Biochemist: This site on a TusA family sulfurtransferase from Pseudomonadota has greasy side chains flanked by lysines on one side and aspartates on the other. How does an 82-residue minibinder cover the grease while accommodating both charges?

The target is: MHILDLSGMMCPIPVLKTKKFLAPLISGEKVTIITTDPDSLQDLKDFCHKTGNYLESQTRSSDKIITIIVRR

The starting binder is: SRVERQRRELREVVANDPRLARRYNRMVDQADDDEIEEIYEILRAAMRALGRGGPPGELNIAAAAEFLANHQAIRKDIKRYL

The two are predicted to dock like this:
């Protein structure tokens, strides 16, 4: 339901802004995160493993990485 | 303000490396004030962990410049503190 467009933002900004965006959300809410920094794929994956937020999917579409995270 | 000083110091870290400065300064510009405080503290803590800390509460800019010149170390060490 939520879309967070972080295109053009470079490490570590995507993780920091994702962390802030997720903080006020209720458990089970979904966020679609759009990034263009290649490092963000692994960064967001590591972030989810560390924090317990569920990584539903990551796909690359053109020059973008689409990550869907479910708030724990 | 403290955050304006922190931004200035973070930009100073890369002032002598034009290639690193372009990417790093863009990242600094993308960060909100609270994100700057977090990045600054992460870098300061990293310098202290390496035995290269500055005076209390201060970033050792020269040590940070040497640290960031190692591209891979930047990403790994910053992420470790997130």
């Amino acid at each position: 339901m939520h879309i967070l467009d972080l295109s053009g933002m470079m490490c570590p900004i995507p993780v920091l802004k994702t962390k802030k965006f997720l903080a006020p959300l209720i458990s089970g809410e979904k966020v679609t995160i759009i990034t263009t920094d290649p490092d963000s794929l692994q960064d967001l994956k590591d972030f989810c493993h560390k924090t317990g937020n569920y990584l539903e999917s990551q796909t690359r579409s053109s020059d973008k990485i689409i990550t869907i995270i479910v708030r724990r | 303000s403290r955050v304006e000083r922190q931004r200035r110091e973070l930009r100073e870290v890369v002032a002598n490396d034009p290639r690193l400065a372009r990417r790093y300064n863009r990242m600094v510009d993308q960060a909100d004030d609270d994100e700057i405080e977090e990045i600054y503290e992460i870098l300061r803590a990293a310098m202290r962990a390496l035995g290269r800390g500055g005076p209390p509460g201060e970033l050792n800019i020269a040590a940070a410049a040497e640290f960031l010149a190692n591209h891979q170390a930047i990403r790994k060490d910053i992420k470790r503190y997130l």

Structural biologist: All the structures and binding effects here come from computation, not measurement. Each mutant of the binder is compared with its parent, the best design so far.

Biochemist: Is arginine 23 to histidine, with glutamine 30 to leucine, likely to hurt the interaction?

Structural biologist: Yes, it is predicted to hurt badly, so the parent stays. In the binder's second helix, Arg23 pairs with target Asp37, and Gln30 hydrogen-bonds to the target backbone at Gly8 and Met10. Histidine is mostly neutral and leucine's side chain cannot hydrogen-bond, so either could be responsible. The mutant cannot be placed reliably.

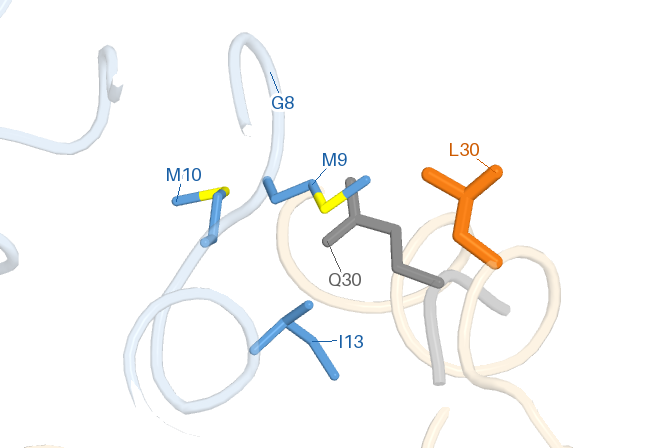
Glutamine 30 to leucine, with the old side chain gray, the new one orange, and target Gly8, Met9, Met10 and Ile13 blue. Only one of the repeated predictions is pictured each time, with dashes for its possible hydrogen bonds; the text goes by what most predictions agree on, which may be fewer bonds.

Biochemist: Does the lysine 79 to isoleucine mutant hold the target more tightly?

Structural biologist: Seemingly yes, by prediction, and it becomes the parent. This fifth-helix position trades a salt bridge with target Asp43 for packing against target Asp46, while binder Leu82 shifts onto target Lys19 and Phe47. A branched hydrocarbon may suit this spot better than a flexible cation.

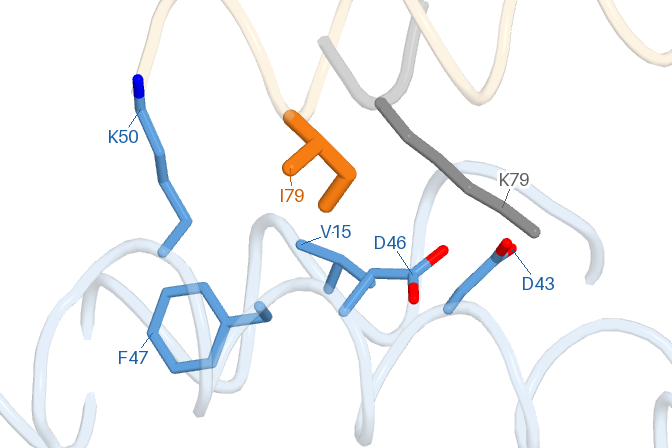
Lysine 79 to isoleucine, the old binder overlaid on the new pose, near target Asp43, Asp46 and Phe47.

Biochemist: Where does glutamate 35 to aspartate, with arginine 75 to tyrosine, stand?

Structural biologist: Ahead in predicted binding, so both carry forward. Binder Asp35, in the third helix, packs less but still pairs with target Lys17 and Lys20. Binder Tyr75 keeps target Cys11 and gives up Asp39 and Asp43. The contacts do not explain the gain.

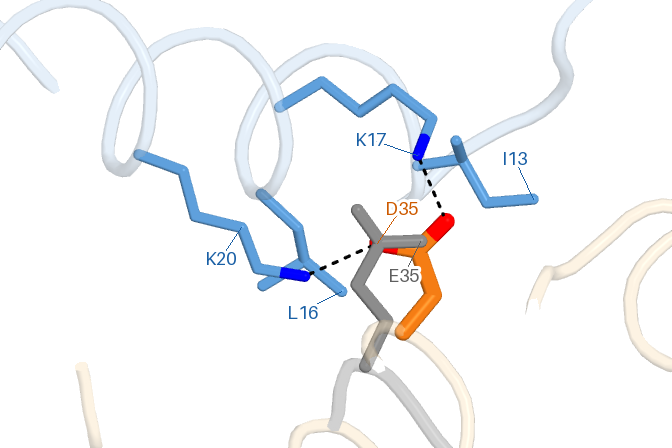
Glutamate 35 to aspartate, beside target Leu16, Lys17 and Lys20.

Biochemist: Does tyrosine 75 to arginine, with lysine 76 to arginine, improve binding?

Structural biologist: No, computed binding stays about the same, and the parent is kept. Binder Arg75 forms a salt bridge with target Asp39, while position 76 goes from grazing target Asp43 to no lasting contact. The cost of stripping water from the charges may offset the bridge.

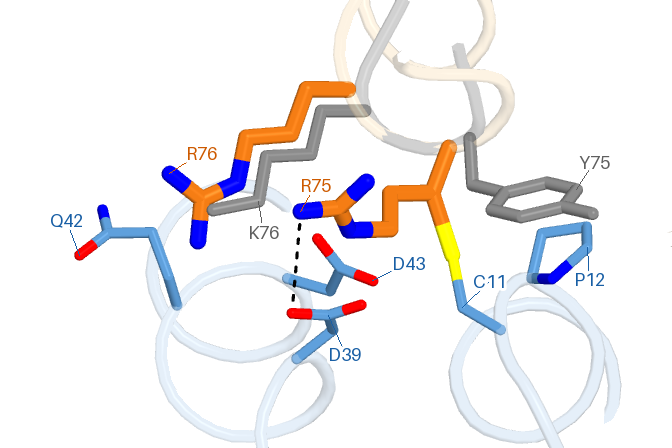
Tyrosine 75 to arginine and lysine 76 to arginine, near target Cys11, Asp39 and Asp43.

Biochemist: What affinity change is expected for arginine 26 to lysine with methionine 27 to glutamate?

Structural biologist: A large predicted decrease, so neither is kept. In the parent's second helix, Arg26 lies against target Met10, and Met27 covers target Pro12 and Ile13. A carboxylate on that nonpolar patch is plausibly costly, but the mutant has no trustworthy pose and the lysine may contribute.

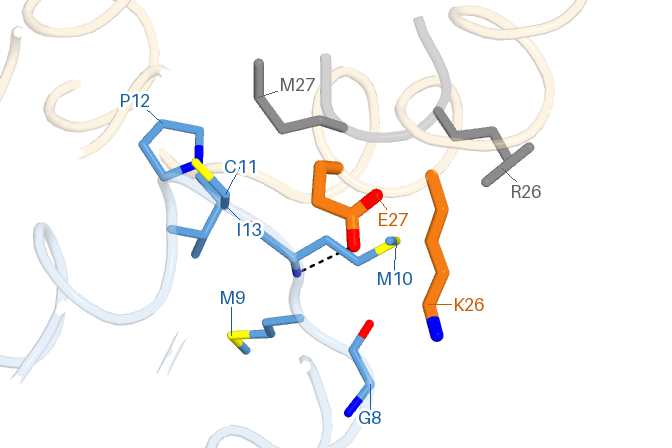
Arginine 26 to lysine and methionine 27 to glutamate, with target Met10, Pro12 and Ile13.

Biochemist: With methionine 27 to valine and isoleucine 79 to lysine, is the complex more or less stable?

Structural biologist: Much less stable, as modelled, and the parent stands. The shorter binder Val27 reaches target Ile13 but misses Pro12. Binder Lys79 regains its bridge to target Asp43 but forfeits the parent's packing on target Val15, Asp46, Phe47 and Lys50. Lost packing at both positions probably matters.

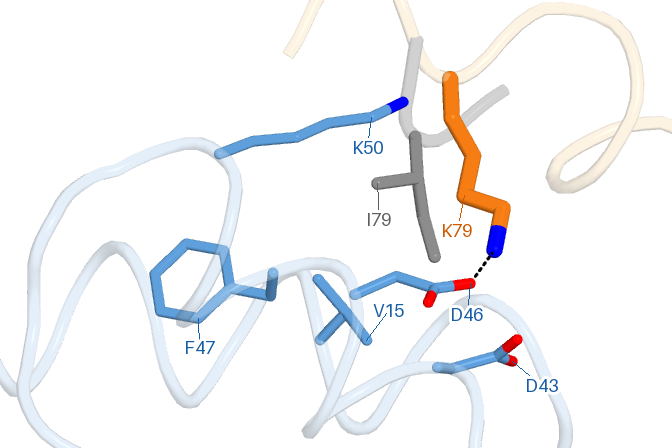
Isoleucine 79 to lysine, among target Val15, Asp43, Asp46, Phe47 and Lys50.

Biochemist: Is aspartate 34 to methionine, with aspartate 35 to glutamate, likely to hurt?

Structural biologist: Yes, predicted binding falls sharply, and both are dropped. Binder Met34 loses the bridge to target Lys20. Binder Glu35 still pairs with target Lys17 and Lys20, but binder Asp32 lets go of that Lys17. I infer that these acids work as a cluster.

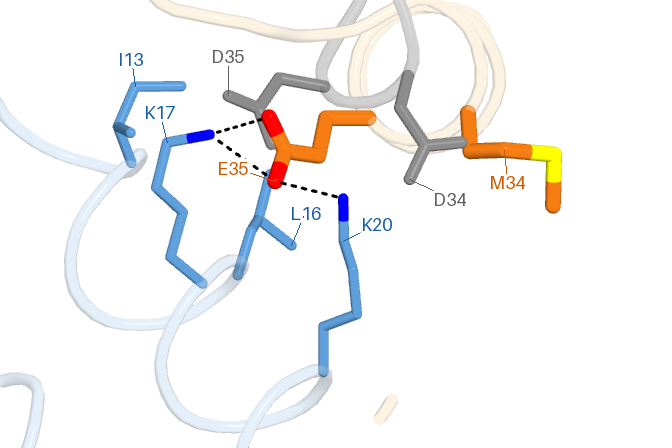
Aspartate 34 to methionine and aspartate 35 to glutamate, near target Lys17 and Lys20.

Biochemist: Does arginine 26 to phenylalanine, with lysine 76 to alanine, tighten the grip?

Structural biologist: Seemingly not; the modelled grip loosens, so the parent remains. Binder Phe26 still rests on target Met10, and position 76 stays peripheral. Binder Gln30, however, loses its hydrogen bond to the target's Met10 backbone, which may be part of the cost.

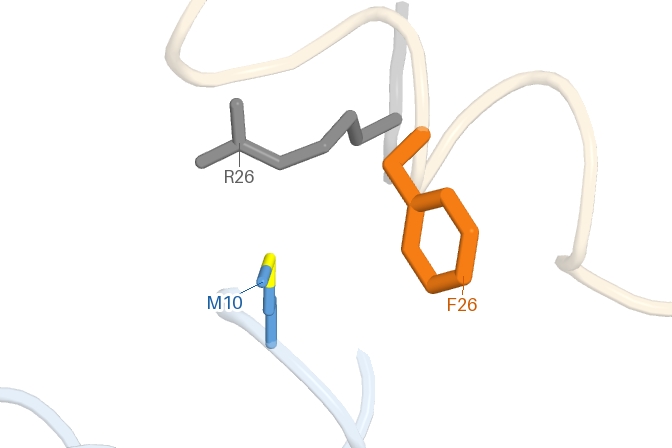
Arginine 26 to phenylalanine, beside target Met10.

Biochemist: Where does arginine 23 to lysine stand?

Structural biologist: Level in predicted binding, leaving the parent unchanged. Binder Arg23 here pairs with target Asp37 and Asp39, whereas lysine reaches only the latter. One bridge may be enough.

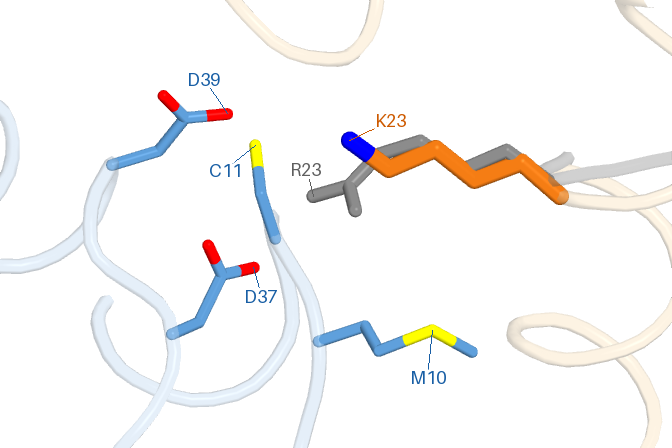
Arginine 23 to lysine, near target Asp37 and Asp39.

Biochemist: Does isoleucine 74 to phenylalanine, with tyrosine 75 to arginine, improve binding?

Structural biologist: Yes, predicted binding rises greatly, and this becomes the parent. Binder Phe74 reaches target Pro12, where isoleucine makes no lasting contact. Binder Arg75 bridges target Asp39 and Asp43, and binder His71 now engages target Cys11 and Asp39. Aromatic rings pack well on proline, and the earlier mutant restoring Arg75 is level, so I suspect the ring matters, though neither replacement is isolated.

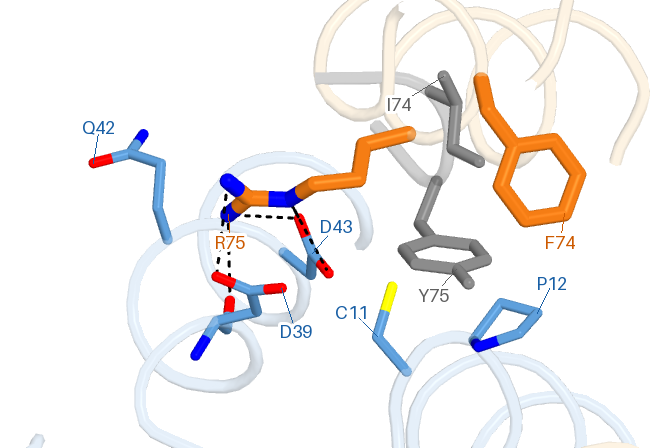
Isoleucine 74 to phenylalanine and tyrosine 75 to arginine, with target Cys11, Pro12, Asp39 and Asp43.

Biochemist: What affinity change is expected for methionine 27 to phenylalanine with isoleucine 79 to alanine?

Structural biologist: A steep computed decrease, so neither is retained. In the parent, Met27 fits against target Met10, Pro12 and Ile13, and Ile79 against the patch around target Phe47. A rigid ring might crowd the first site and alanine underfill the second, but there is no dependable pose to check.

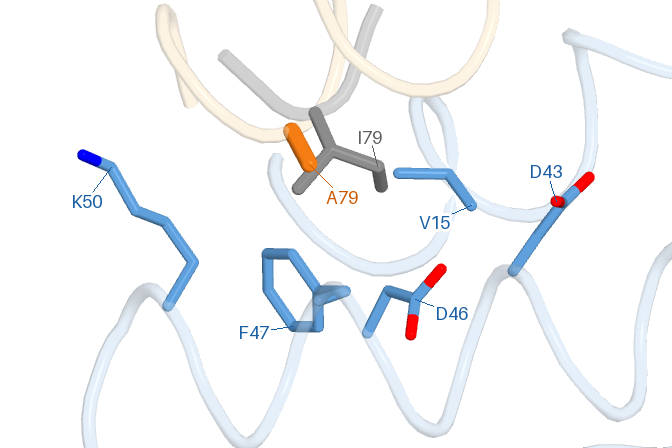
Isoleucine 79 to alanine, near target Val15, Asp46, Phe47 and Lys50.

Biochemist: With alanine 45 to leucine and isoleucine 78 to valine, is the complex more or less stable?

Structural biologist: More stable in the prediction, and both carry forward. Binder Val78 touches target Pro12 just as isoleucine does, and position 45, in the third helix, has no persistent target contact either way. Leucine might support the binder's fold, but the contacts leave the gain unexplained.

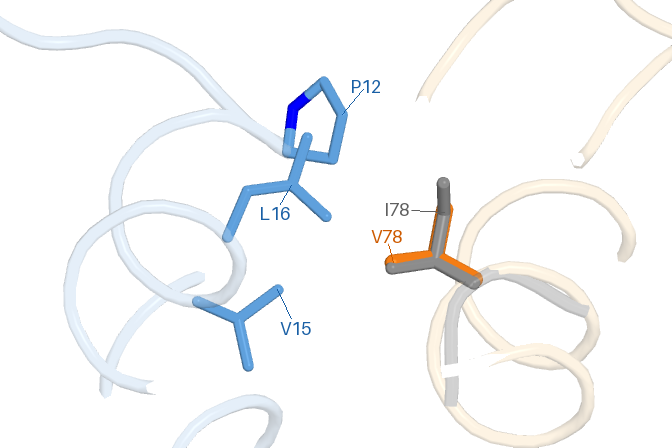
Isoleucine 78 to valine, beside target Pro12, Val15 and Leu16.

Biochemist: Is glutamate 38 to glutamine, with valine 78 to threonine, likely to hurt?

Structural biologist: No, the predicted interaction stays about the same, and the parent is kept. Binder Gln38 loses the bridge to target Lys19 but still lies on target Leu16. Threonine, shaped much like valine, maintains the contact with target Pro12.

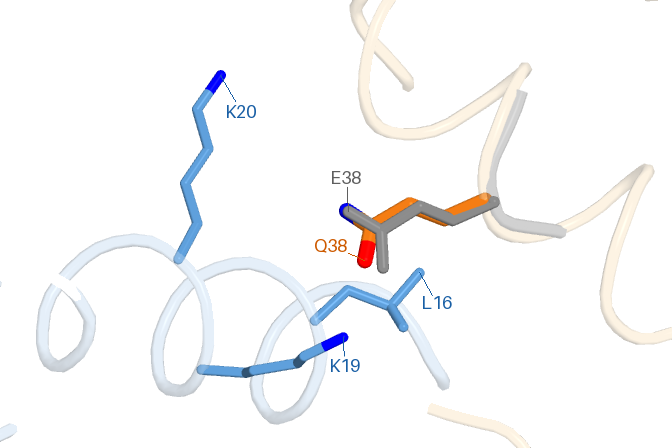
Glutamate 38 to glutamine, near target Leu16 and Lys19.

Biochemist: Does glutamate 38 to glutamine alone hold more tightly?

Structural biologist: Seemingly not; its modelled grip is similar, so the parent stays. Again the packing on target Leu16 survives without the bridge to target Lys19, suggesting that this ion pair adds little.

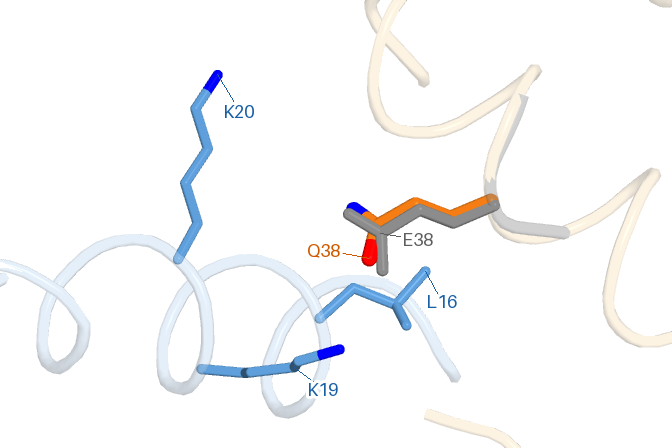
Glutamate 38 to glutamine, with target Leu16, Lys19 and Lys20.

Biochemist: Where does alanine 31 to leucine, with histidine 71 to glycine, stand?

Structural biologist: Far behind in predicted binding, and both are discarded. Leu31, in a binder loop, gains packing on target Ile13, but binder Gly71 abandons target Cys11 and Asp39. Binder Ile39 also leaves target Pro12, and binder Ile79 leaves target Phe47. Glycine may loosen the fifth helix, or leucine may shift the fit.

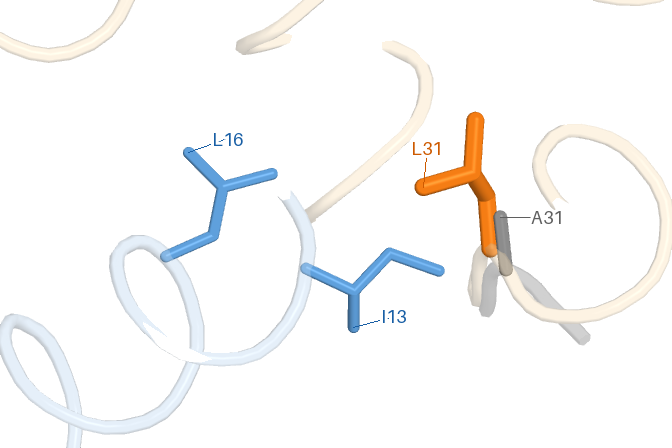
Alanine 31 to leucine, beside target Ile13 and Leu16.

Biochemist: Does arginine 26 to glutamine, with histidine 71 to asparagine, improve binding?

Structural biologist: No, it is predicted to bind worse, so the parent stands. Binder Gln26 keeps target Met10 but loses the hydrogen bond to the target's Gly8 backbone. Binder Asn71 still hydrogen-bonds to target Asp39 but leaves target Cys11. Each preserves only part of the original role, and either loss could matter.

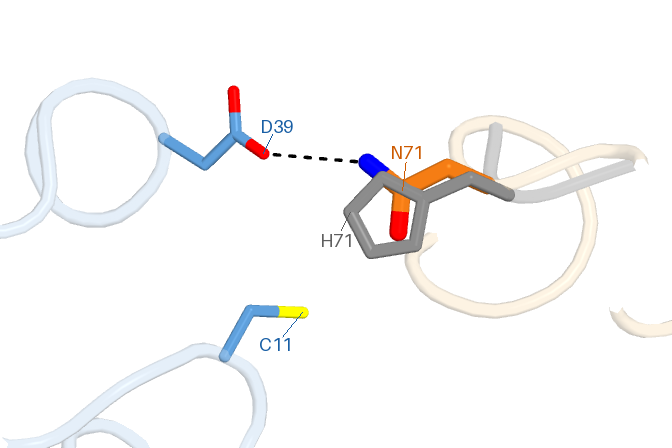
Histidine 71 to asparagine, near target Cys11 and Asp39.

Biochemist: What affinity change is expected for aspartate 35 to tyrosine with glutamate 38 to lysine?

Structural biologist: A predicted decrease, and neither is kept. Binder Tyr35 trades bridges with target Lys17 and Lys20 for packing, while binder Lys38 brings a positive charge close to target Lys19. Binder Met27 also slips off target Met10 and Pro12. Poorer charge matching is a likely cause.

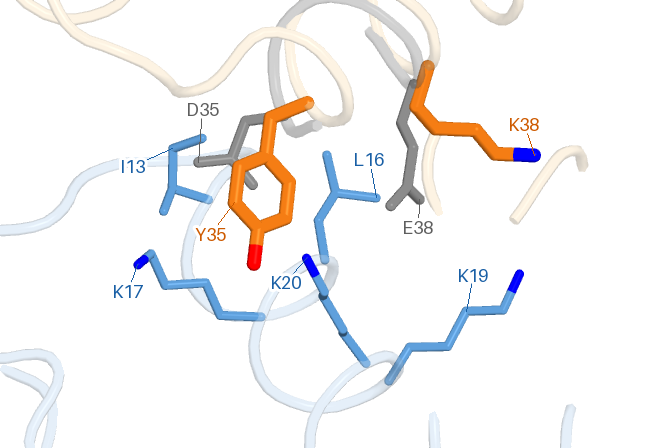
Aspartate 35 to tyrosine and glutamate 38 to lysine, with target Leu16, Lys17, Lys19 and Lys20.

Biochemist: Which design is best overall?

Structural biologist: The one that differs from the start by Asp35, Leu45, Phe74, Val78 and Ile79. Its predicted binding is far better than the starting binder's, and its interface is modelled with confidence.

Its sequence is: SRVERQRRELREVVANDPRLARRYNRMVDQADDDDIEEIYEILRLAMRALGRGGPPGELNIAAAAEFLANHQAFRKDVIRYL

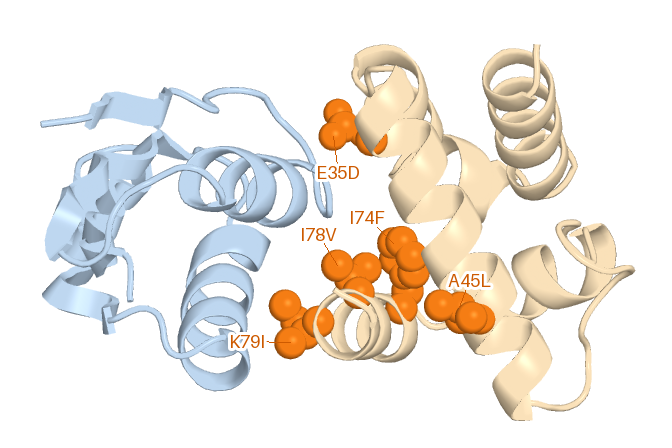
The final complex, with the target pale blue, the binder pale orange, and side chains that differ from the start as orange spheres.

Biochemist: So what does this target want from a binder?

Structural biologist: The predictions favor nonpolar cover around target Pro12, supplied by the binder's flexible Met27, aromatic Phe74, and branched Ile39 and Val78, with binder Ile79 against target Phe47. They favor binder acids at 32, 34 and 35 opposite target Lys17 and Lys20, binder Arg75 facing target Asp39 and Asp43, and binder His71 spanning target Cys11 and Asp39. Binder Arg26 and Gln30 supply hydrogen bonds to the target's loop backbone.

The binder appears to tolerate lysine at 23, glutamine at 38 and threonine at 78. Most other evidence comes from paired replacements, but it argues against changing the charge or shape of 27, putting lysine or alanine at 79, shrinking 71, removing those backbone hydrogen bonds, or making the surface opposite the target's lysines more positive at the expense of its acidic cluster.